# Nanobody mutations against the ribonuclease P protein component

Target, the ribonuclease P protein component from Neisseria: MQVLQSDINPYGHARLGLVVGKKAAKRANERNYMKRVIREWFRCHKNELPPRDFVVRVKQRFDRSSFTEARRELAQLMLSQKS

Starting nanobody, numbered sequentially along the chain: EVQLQASGGGLVQAGGSLRLSCAASGRTSSIAVMAWFRQAPGKEREFVTAIEWKFGLTSYTDSVKGRFTISRDNAKNTVYLEMNSLKPEDTAVYYCATSLDLGDLDDGRESYYSYWGQGTQVTVSS

Modelled complex:
Amino acid sequence: MQVLQSDINPYGHARLGLVVGKKAAKRANERNYMKRVIREWFRCHKNELPPRDFVVRVKQRFDRSSFTEARRELAQLMLSQKS
Amino acid sequence: EVQLQASGGGLVQAGGSLRLSCAASGRTSSIAVMAWFRQAPGKEREFVTAIEWKFGLTSYTDSVKGRFTISRDNAKNTVYLEMNSLKPEDTAVYYCATSLDLGDLDDGRESYYSYWGQGTQVTVSS
């Protein structure tokens, strides 16, 4: 996964953008699963995030078997401070 | 309240190139995503490409991938669509659209876009 962070936005809260292309998964249900996992994580943790825009790009498919690793990676990338 | 002005359309032979422009005015600081859609005669309007404004991340529909390039000029509040290797099936009215919200860059739904330009005609002759 890749996470891009903006400078402080003028909206006063974190915002989420997603990029989950067919290179990550060809089937729509697989892409929708990954989007749901990321959106749910964001919903649960948005109050811990600075008021920046976060764009999450999935480069490689994850599924139920790799869910725990994917959420750990997401948390690490999202909660990292931008210097 | 964002206003969009698309331009640069025209008539071109197959294999040729065109560059479209879409200039934004009004509350342009709120722009999150800009996109191009196209509508051929008698068909539904379809997603072509989008660019996320701050990082320049792009998404393309499969039929244009490798031939079309979206880019942006933040200083001019303008996006460009460079169209190469044009085919007769690319003939359409091309619309630019903008969203004020970060969303799913790959979804391609018209309902994600709040403001639309009037379009510019692209005609590719064989």

All structures here were generated by a model, and all effects on binding were predicted from them rather than measured.

Trial 1. With L100E, L102W and G103N in CDR3, the nanobody underperformed the starting design in silico. Originally, its Leu102 lay against target Arg15, Leu16, Gly17 and Asp53, while positions 100 and 103 formed backbone hydrogen bonds with target Arg15 and Leu18. The variant could not be placed reliably. Tryptophan may have been too bulky, but no mutation was tested alone.

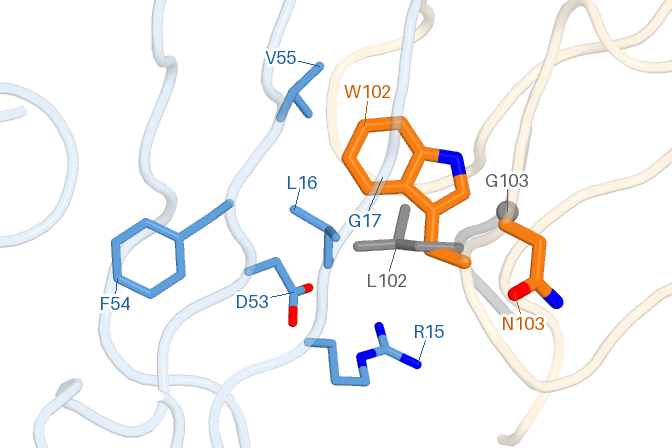
L102W and G103N near target Arg15, Gly17 and Asp53, with old side chains gray, new ones orange and target residues blue. In every panel, a dashed line is a polar contact in that particular model; some don't hold up in repeat predictions, and the text doesn't count them.

Trial 2. E52Y in CDR2, with L102R and D106M in CDR3, came out behind the incumbent, still the starting design, in the prediction. Binder Glu52 had touched target Val55, and binder Asp106 had hydrogen-bonded to the backbone of target Val20. No dependable pose emerged. Methionine cannot readily replace that side-chain bond, and arginine at 102 might be repelled by target Arg15.

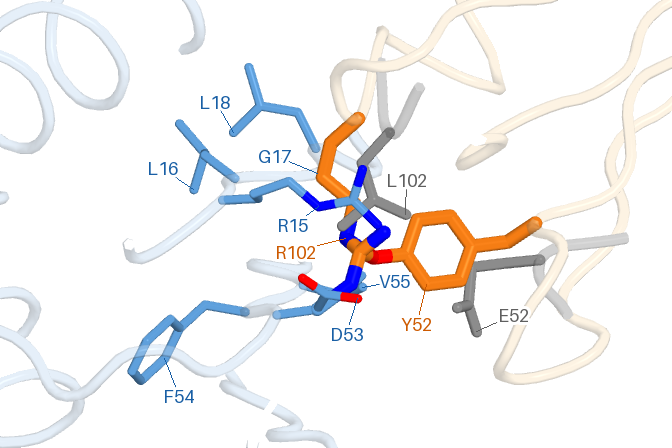
L102R and E52Y beside target Arg15, Asp53 and Val55.

Trial 3. Combining L57G in CDR2 with D101Q and D104Q in CDR3 made binding less likely, by the model. Binder Leu57 had rested on target Leu4 and Val55, Asp101 had grazed target Arg15, and Asp104 had formed salt bridges with target Lys35 and Arg39. The new pose was uncertain, but removing a hydrophobic side chain and neutralizing the acids plausibly cost both packing and charge attraction.

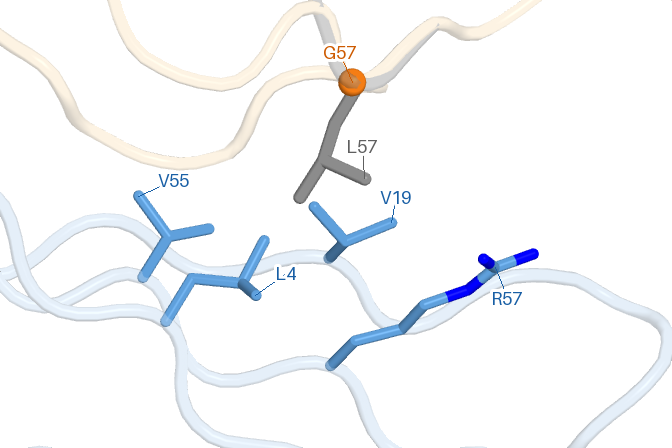
L57G, laid onto the earlier design's pose, near target Leu4, Val19 and Val55.

Trial 4. The CDR3 mutations D101I, D104Y and L105H were predicted to bind more weakly than the incumbent. Again the complex was unresolved. Tyrosine cannot reproduce the salt bridges from binder Asp104 to the target's helix, and the more polar histidine may suit target Val19 less well than binder Leu105 did.

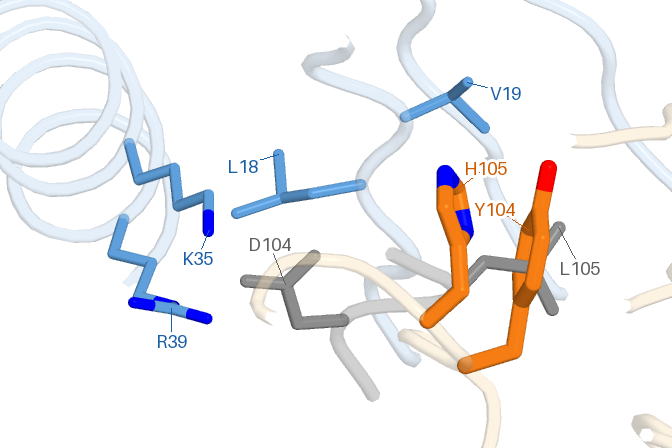
D104Y and L105H with target Leu18, Val19, Lys35 and Arg39.

Trial 5. S30R in CDR1, together with L102Q and G103I, outperformed the incumbent by a wide margin in silico and replaced it. Binder Arg30 packed against target Tyr11, which the short serine had hardly reached. Gln102 gave up target Leu16 and Gly17 but hydrogen-bonded to Asp53, and Ile103 kept the backbone bond to target Leu18. Binder Asp101 gained a salt bridge with target Arg15 and Asp104 reached target Leu18, although Leu57 left target Val55. Replacing a flexible glycine may have steadied CDR3, but the credit belongs to the set.

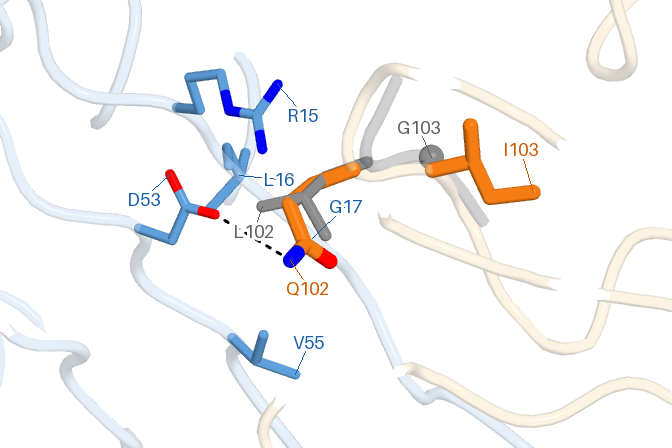
L102Q and G103I near target Arg15, Gly17 and Asp53.

Trial 6. The prediction put L57I, L100N and Q102L behind the new incumbent. Binder Ile57 added target Val19 to its contact with Leu4, and Asn100 preserved the backbone bond to target Arg15. Leu102 recovered packing on target Leu16 and Gly17 at the price of the hydrogen bond to Asp53. These exchanges did not clearly explain the decline.

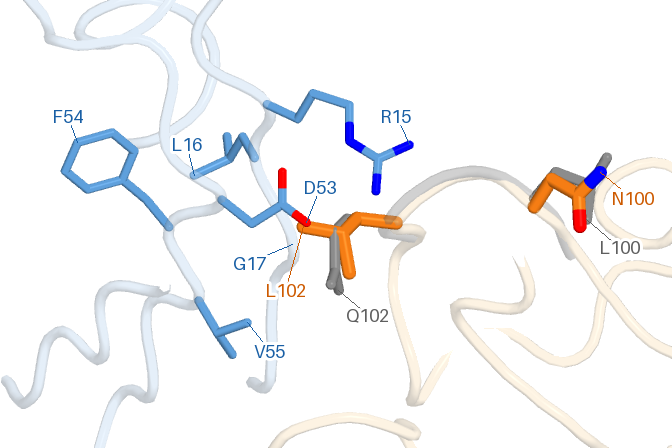
Q102L and L100N alongside target Arg15, Leu16, Gly17 and Asp53.

Trial 7. L100N and Q102L, this time with D107E in CDR3, left the nanobody far less likely to bind, by the model. Binder Glu107 made a salt bridge with target Lys35, where aspartate had no stable contact, and Leu102 extended to target Val55. However, target Leu18 lost its backbone pairing with binder Ile103 and its contact with Asp104. The new charge pair may have come at the expense of the loop's fit along the target strand.

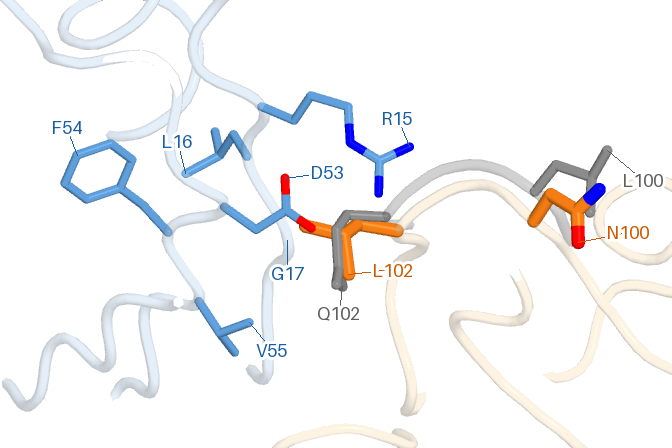
Q102L and L100N near target Arg15, Asp53 and Val55.

Trial 8. Joined instead by E52F, L100N and Q102L came out ahead in the prediction, and all three were carried forward. Binder Glu52 had only brushed target Val55, whereas Phe52 covered Gly17, Leu18, Val19 and Val55. Binder Asn100 and Leu102 behaved as in trial 6, and Phe55 gained contact with target Asp53. Since the same pair had lost with other partners, the likeliest source of the gain was an aromatic ring replacing a charge on this nonpolar surface.

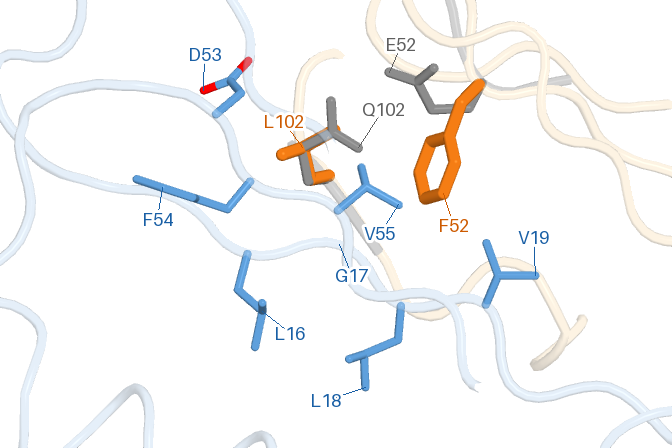
Q102L and E52F against target Gly17, Leu18, Val19 and Val55.

Trial 9. A variant carrying D104F, L105I and D106E was predicted to bind much more weakly. Binder Phe104 touched target Leu18 and Val19 but lacked the salt bridges to Lys35 and Arg39. Ile105 lost both the backbone bond to target Leu18 and the packing on Val19, while Glu106 lost aspartate's hydrogen bonds to the target backbone at Val20 and Gly21. Binder Ile103 also came unpaired, suggesting that this stretch of CDR3 had loosened as a unit.

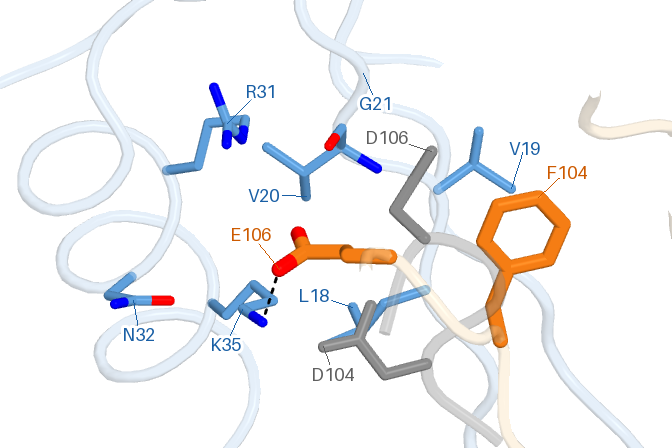
D104F and D106E with target Leu18, Val20, Gly21 and Lys35.

Trial 10. F52W and L102F underperformed heavily in silico, and the model found no trustworthy arrangement for the complex. Binder Phe52 and Leu102 had both packed on target Gly17, so enlarging them together may have crowded the same patch of strand.

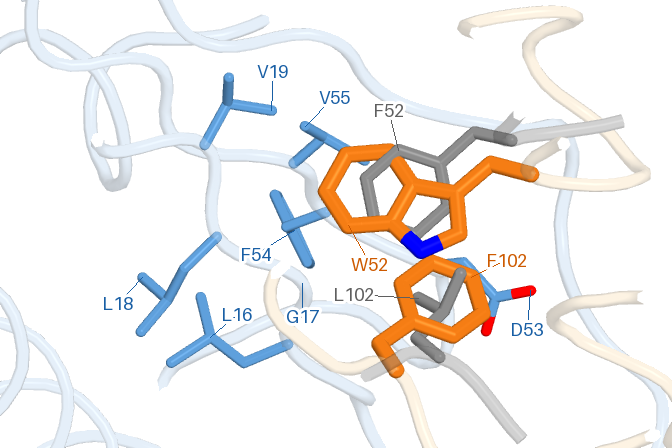
L102F and F52W around target Gly17, Val19 and Val55.

Trial 11. By the model, A32D in CDR1 with F52Y and L105W made binding much less likely. Binder Asp32 formed a salt bridge with target Arg15, which alanine had scarcely touched, but sat near the like-charged target Asp53. Tyr52 retained only target Val55, and Trp105 stayed on target Val19 without the backbone bond to Leu18. In the framework, binder Asp62 lost its salt bridge to target Lys22, and Lys65 approached target Lys23. Changes so widespread suggested a shifted pose.

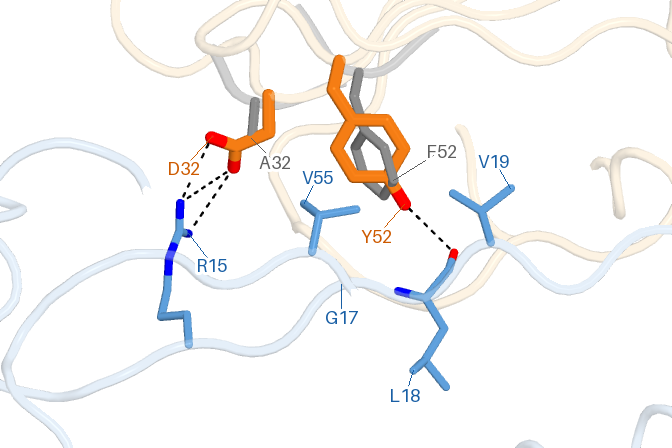
F52Y and A32D near target Arg15, Val19 and Val55.

Trial 12. F52Y, L102N and I103L fell far behind in the prediction. Here binder Tyr52 kept most of phenylalanine's packing and hydrogen-bonded to the backbone of target Leu18, but Leu103 lost its own backbone bond to that residue. Asn102 hydrogen-bonded to target Asp53 while releasing Arg15, Leu16 and Gly17. The new polar contacts apparently did not repay the weakened hold on the strand.

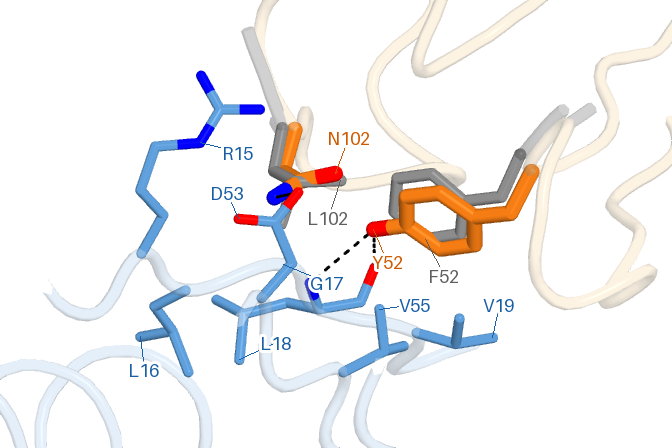
F52Y and L102N beside target Gly17, Leu18 and Asp53.

Trial 13. With V33T in CDR1 and S99T in CDR3, the nanobody was predicted to bind more tightly and became the incumbent. Neither position contacted the target consistently, before or after. Binder Arg30 gained packing on target Pro10, but it had also done so in trial 12, so the contacts offered little explanation. An indirect effect on loop shape was possible.

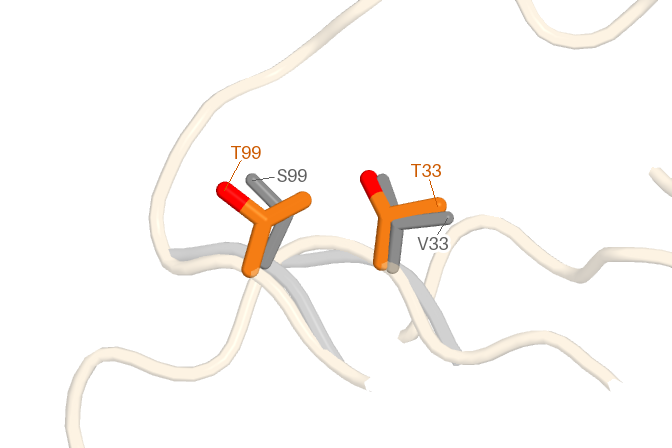
V33T and S99T, with no target residue close enough to be drawn.

Trial 14. L102F and D106E yielded a design far less likely to bind, by the model. Binder Phe102 no longer touched target Leu16. Glu106 still lay on target Val20 and Gly21 but made no hydrogen bonds to their backbone, perhaps because it was too long. Binder Lys54 gained a salt bridge with target Asp53, yet Phe52 and Leu57 both left target Val19, and Arg30 left target Pro10.

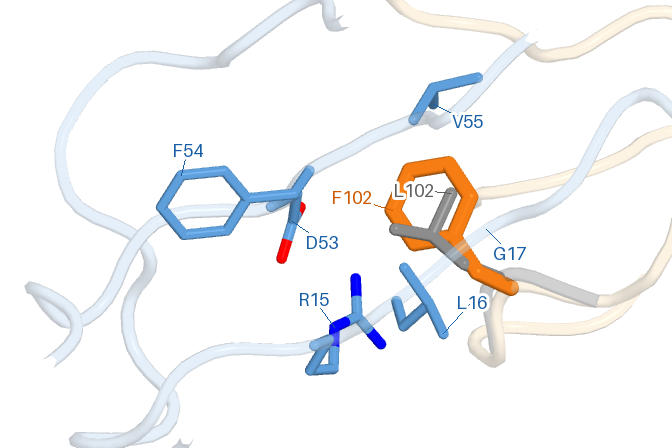
L102F among target Arg15, Leu16, Gly17 and Asp53.

Trial 15. In silico, F55Y in CDR2 with L102H and D104E greatly underperformed the incumbent. Binder Phe55 had spanned target Leu4, Gln5, Ser6, Asp53 and Val55. Without a credible pose for the variant, the effects of the added hydroxyl, the polar ring at 102 and the longer acid at 104 could not be separated.

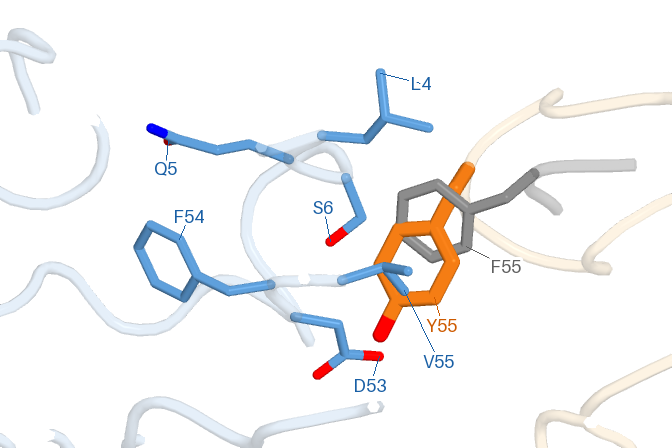
F55Y near target Leu4, Gln5, Ser6 and Val55.

Trial 16. Predicted binding was much weaker with F55L, N100I and the CDR3 mutation Y112H. Binder Leu55 held most of phenylalanine's contacts but missed target Asp53. Ile100 maintained the backbone bond to target Arg15, and His112 lost tyrosine's marginal contact with target Arg39. Such small changes did not fully account for so large a drop.

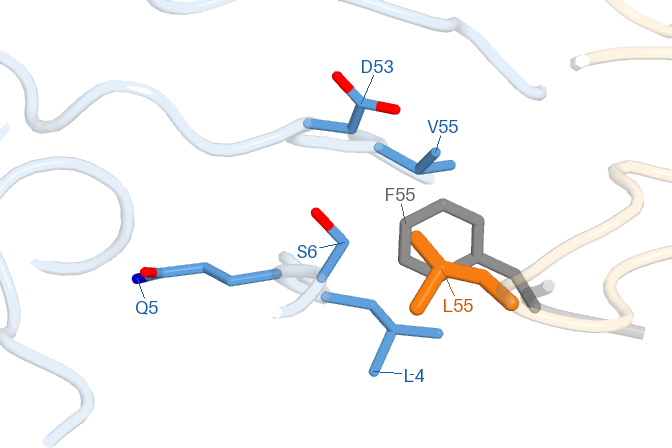
F55L with target Leu4, Ser6, Asp53 and Val55.

Trial 17. F55I, N100Y and I103V came out far behind in the prediction. Like leucine, binder Ile55 fell short of target Asp53, hinting that a broad ring suited this spot. Tyr100 kept the backbone bond to target Arg15, but Val103 lost the pairing with target Leu18. Binder Phe52 also left target Gly17, and the salt bridge from binder Asp62 to target Lys22 disappeared.

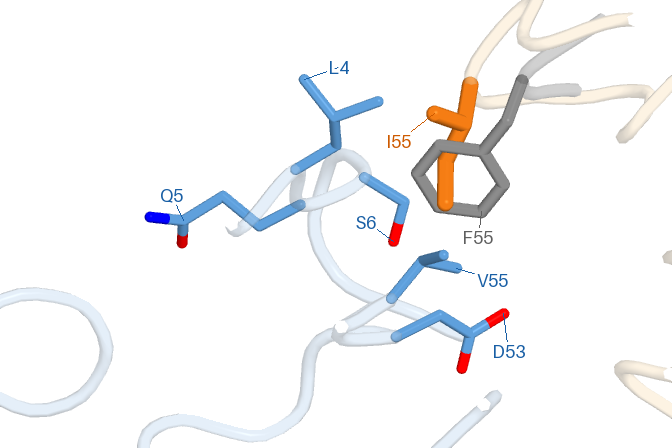
F55I with target Leu4, Gln5, Asp53 and Val55.

Trial 18. The CDR2 pair F52L and L57V underperformed in silico. Binder Leu52 touched only target Val55, giving up Gly17 and Val19, while Val57 traded target Leu4 and Val19 for target Arg57. The smaller side chains probably left the hydrophobic surface less well covered.

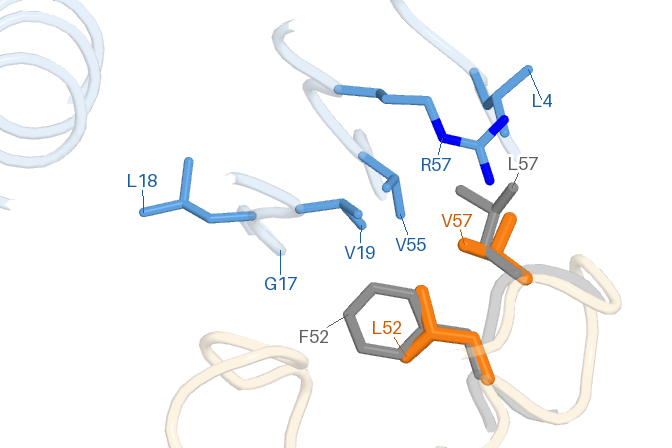
L57V and F52L near target Leu4, Val19, Val55 and Arg57.

The best design overall was the incumbent from trial 13, carrying S30R, V33T, E52F, S99T, L100N and G103I, with position 102 returned to leucine. It came out far ahead of the start in the prediction, with a confidently modelled interface.

Final nanobody: EVQLQASGGGLVQAGGSLRLSCAASGRTSRIATMAWFRQAPGKEREFVTAIFWKFGLTSYTDSVKGRFTISRDNAKNTVYLEMNSLKPEDTAVYYCATTNDLIDLDDGRESYYSYWGQGTQVTVSS

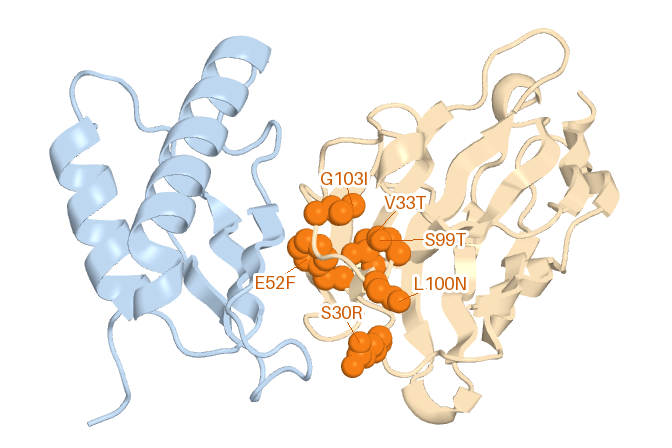
The whole final complex, with the target pale blue, the binder pale orange and side chains that differ from the start as orange spheres.

For this target, the predictions favored a CDR3 paired backbone to backbone with target Leu18 through binder Ile103 and Leu105, with Leu105 also packing on target Val19. Short acids followed in the same stretch: binder Asp104 for target Lys35 and Arg39, and Asp106 for the target backbone at Val20 and Gly21. Position 102 suited a medium-sized, uncharged residue, leucine or glutamine, while the backbone bond from position 100 survived varied side chains.

In CDR2, the predictions favored Phe52, Phe55 and Leu57 over the hydrophobic surface formed by target Leu4, Val19 and Val55. At the edges, binder Arg30 packed on target Pro10 and Tyr11, and framework Asp62 paired with target Lys22.

The model disfavored designs with rings at 102, replacements for Asp104 or Asp106, or any departure from phenylalanine at 52 or 55, though these mutations were always tested with others. Above all, the predictions argued against gaining a salt bridge or hydrogen bond at the cost of the backbone pairing with target Leu18.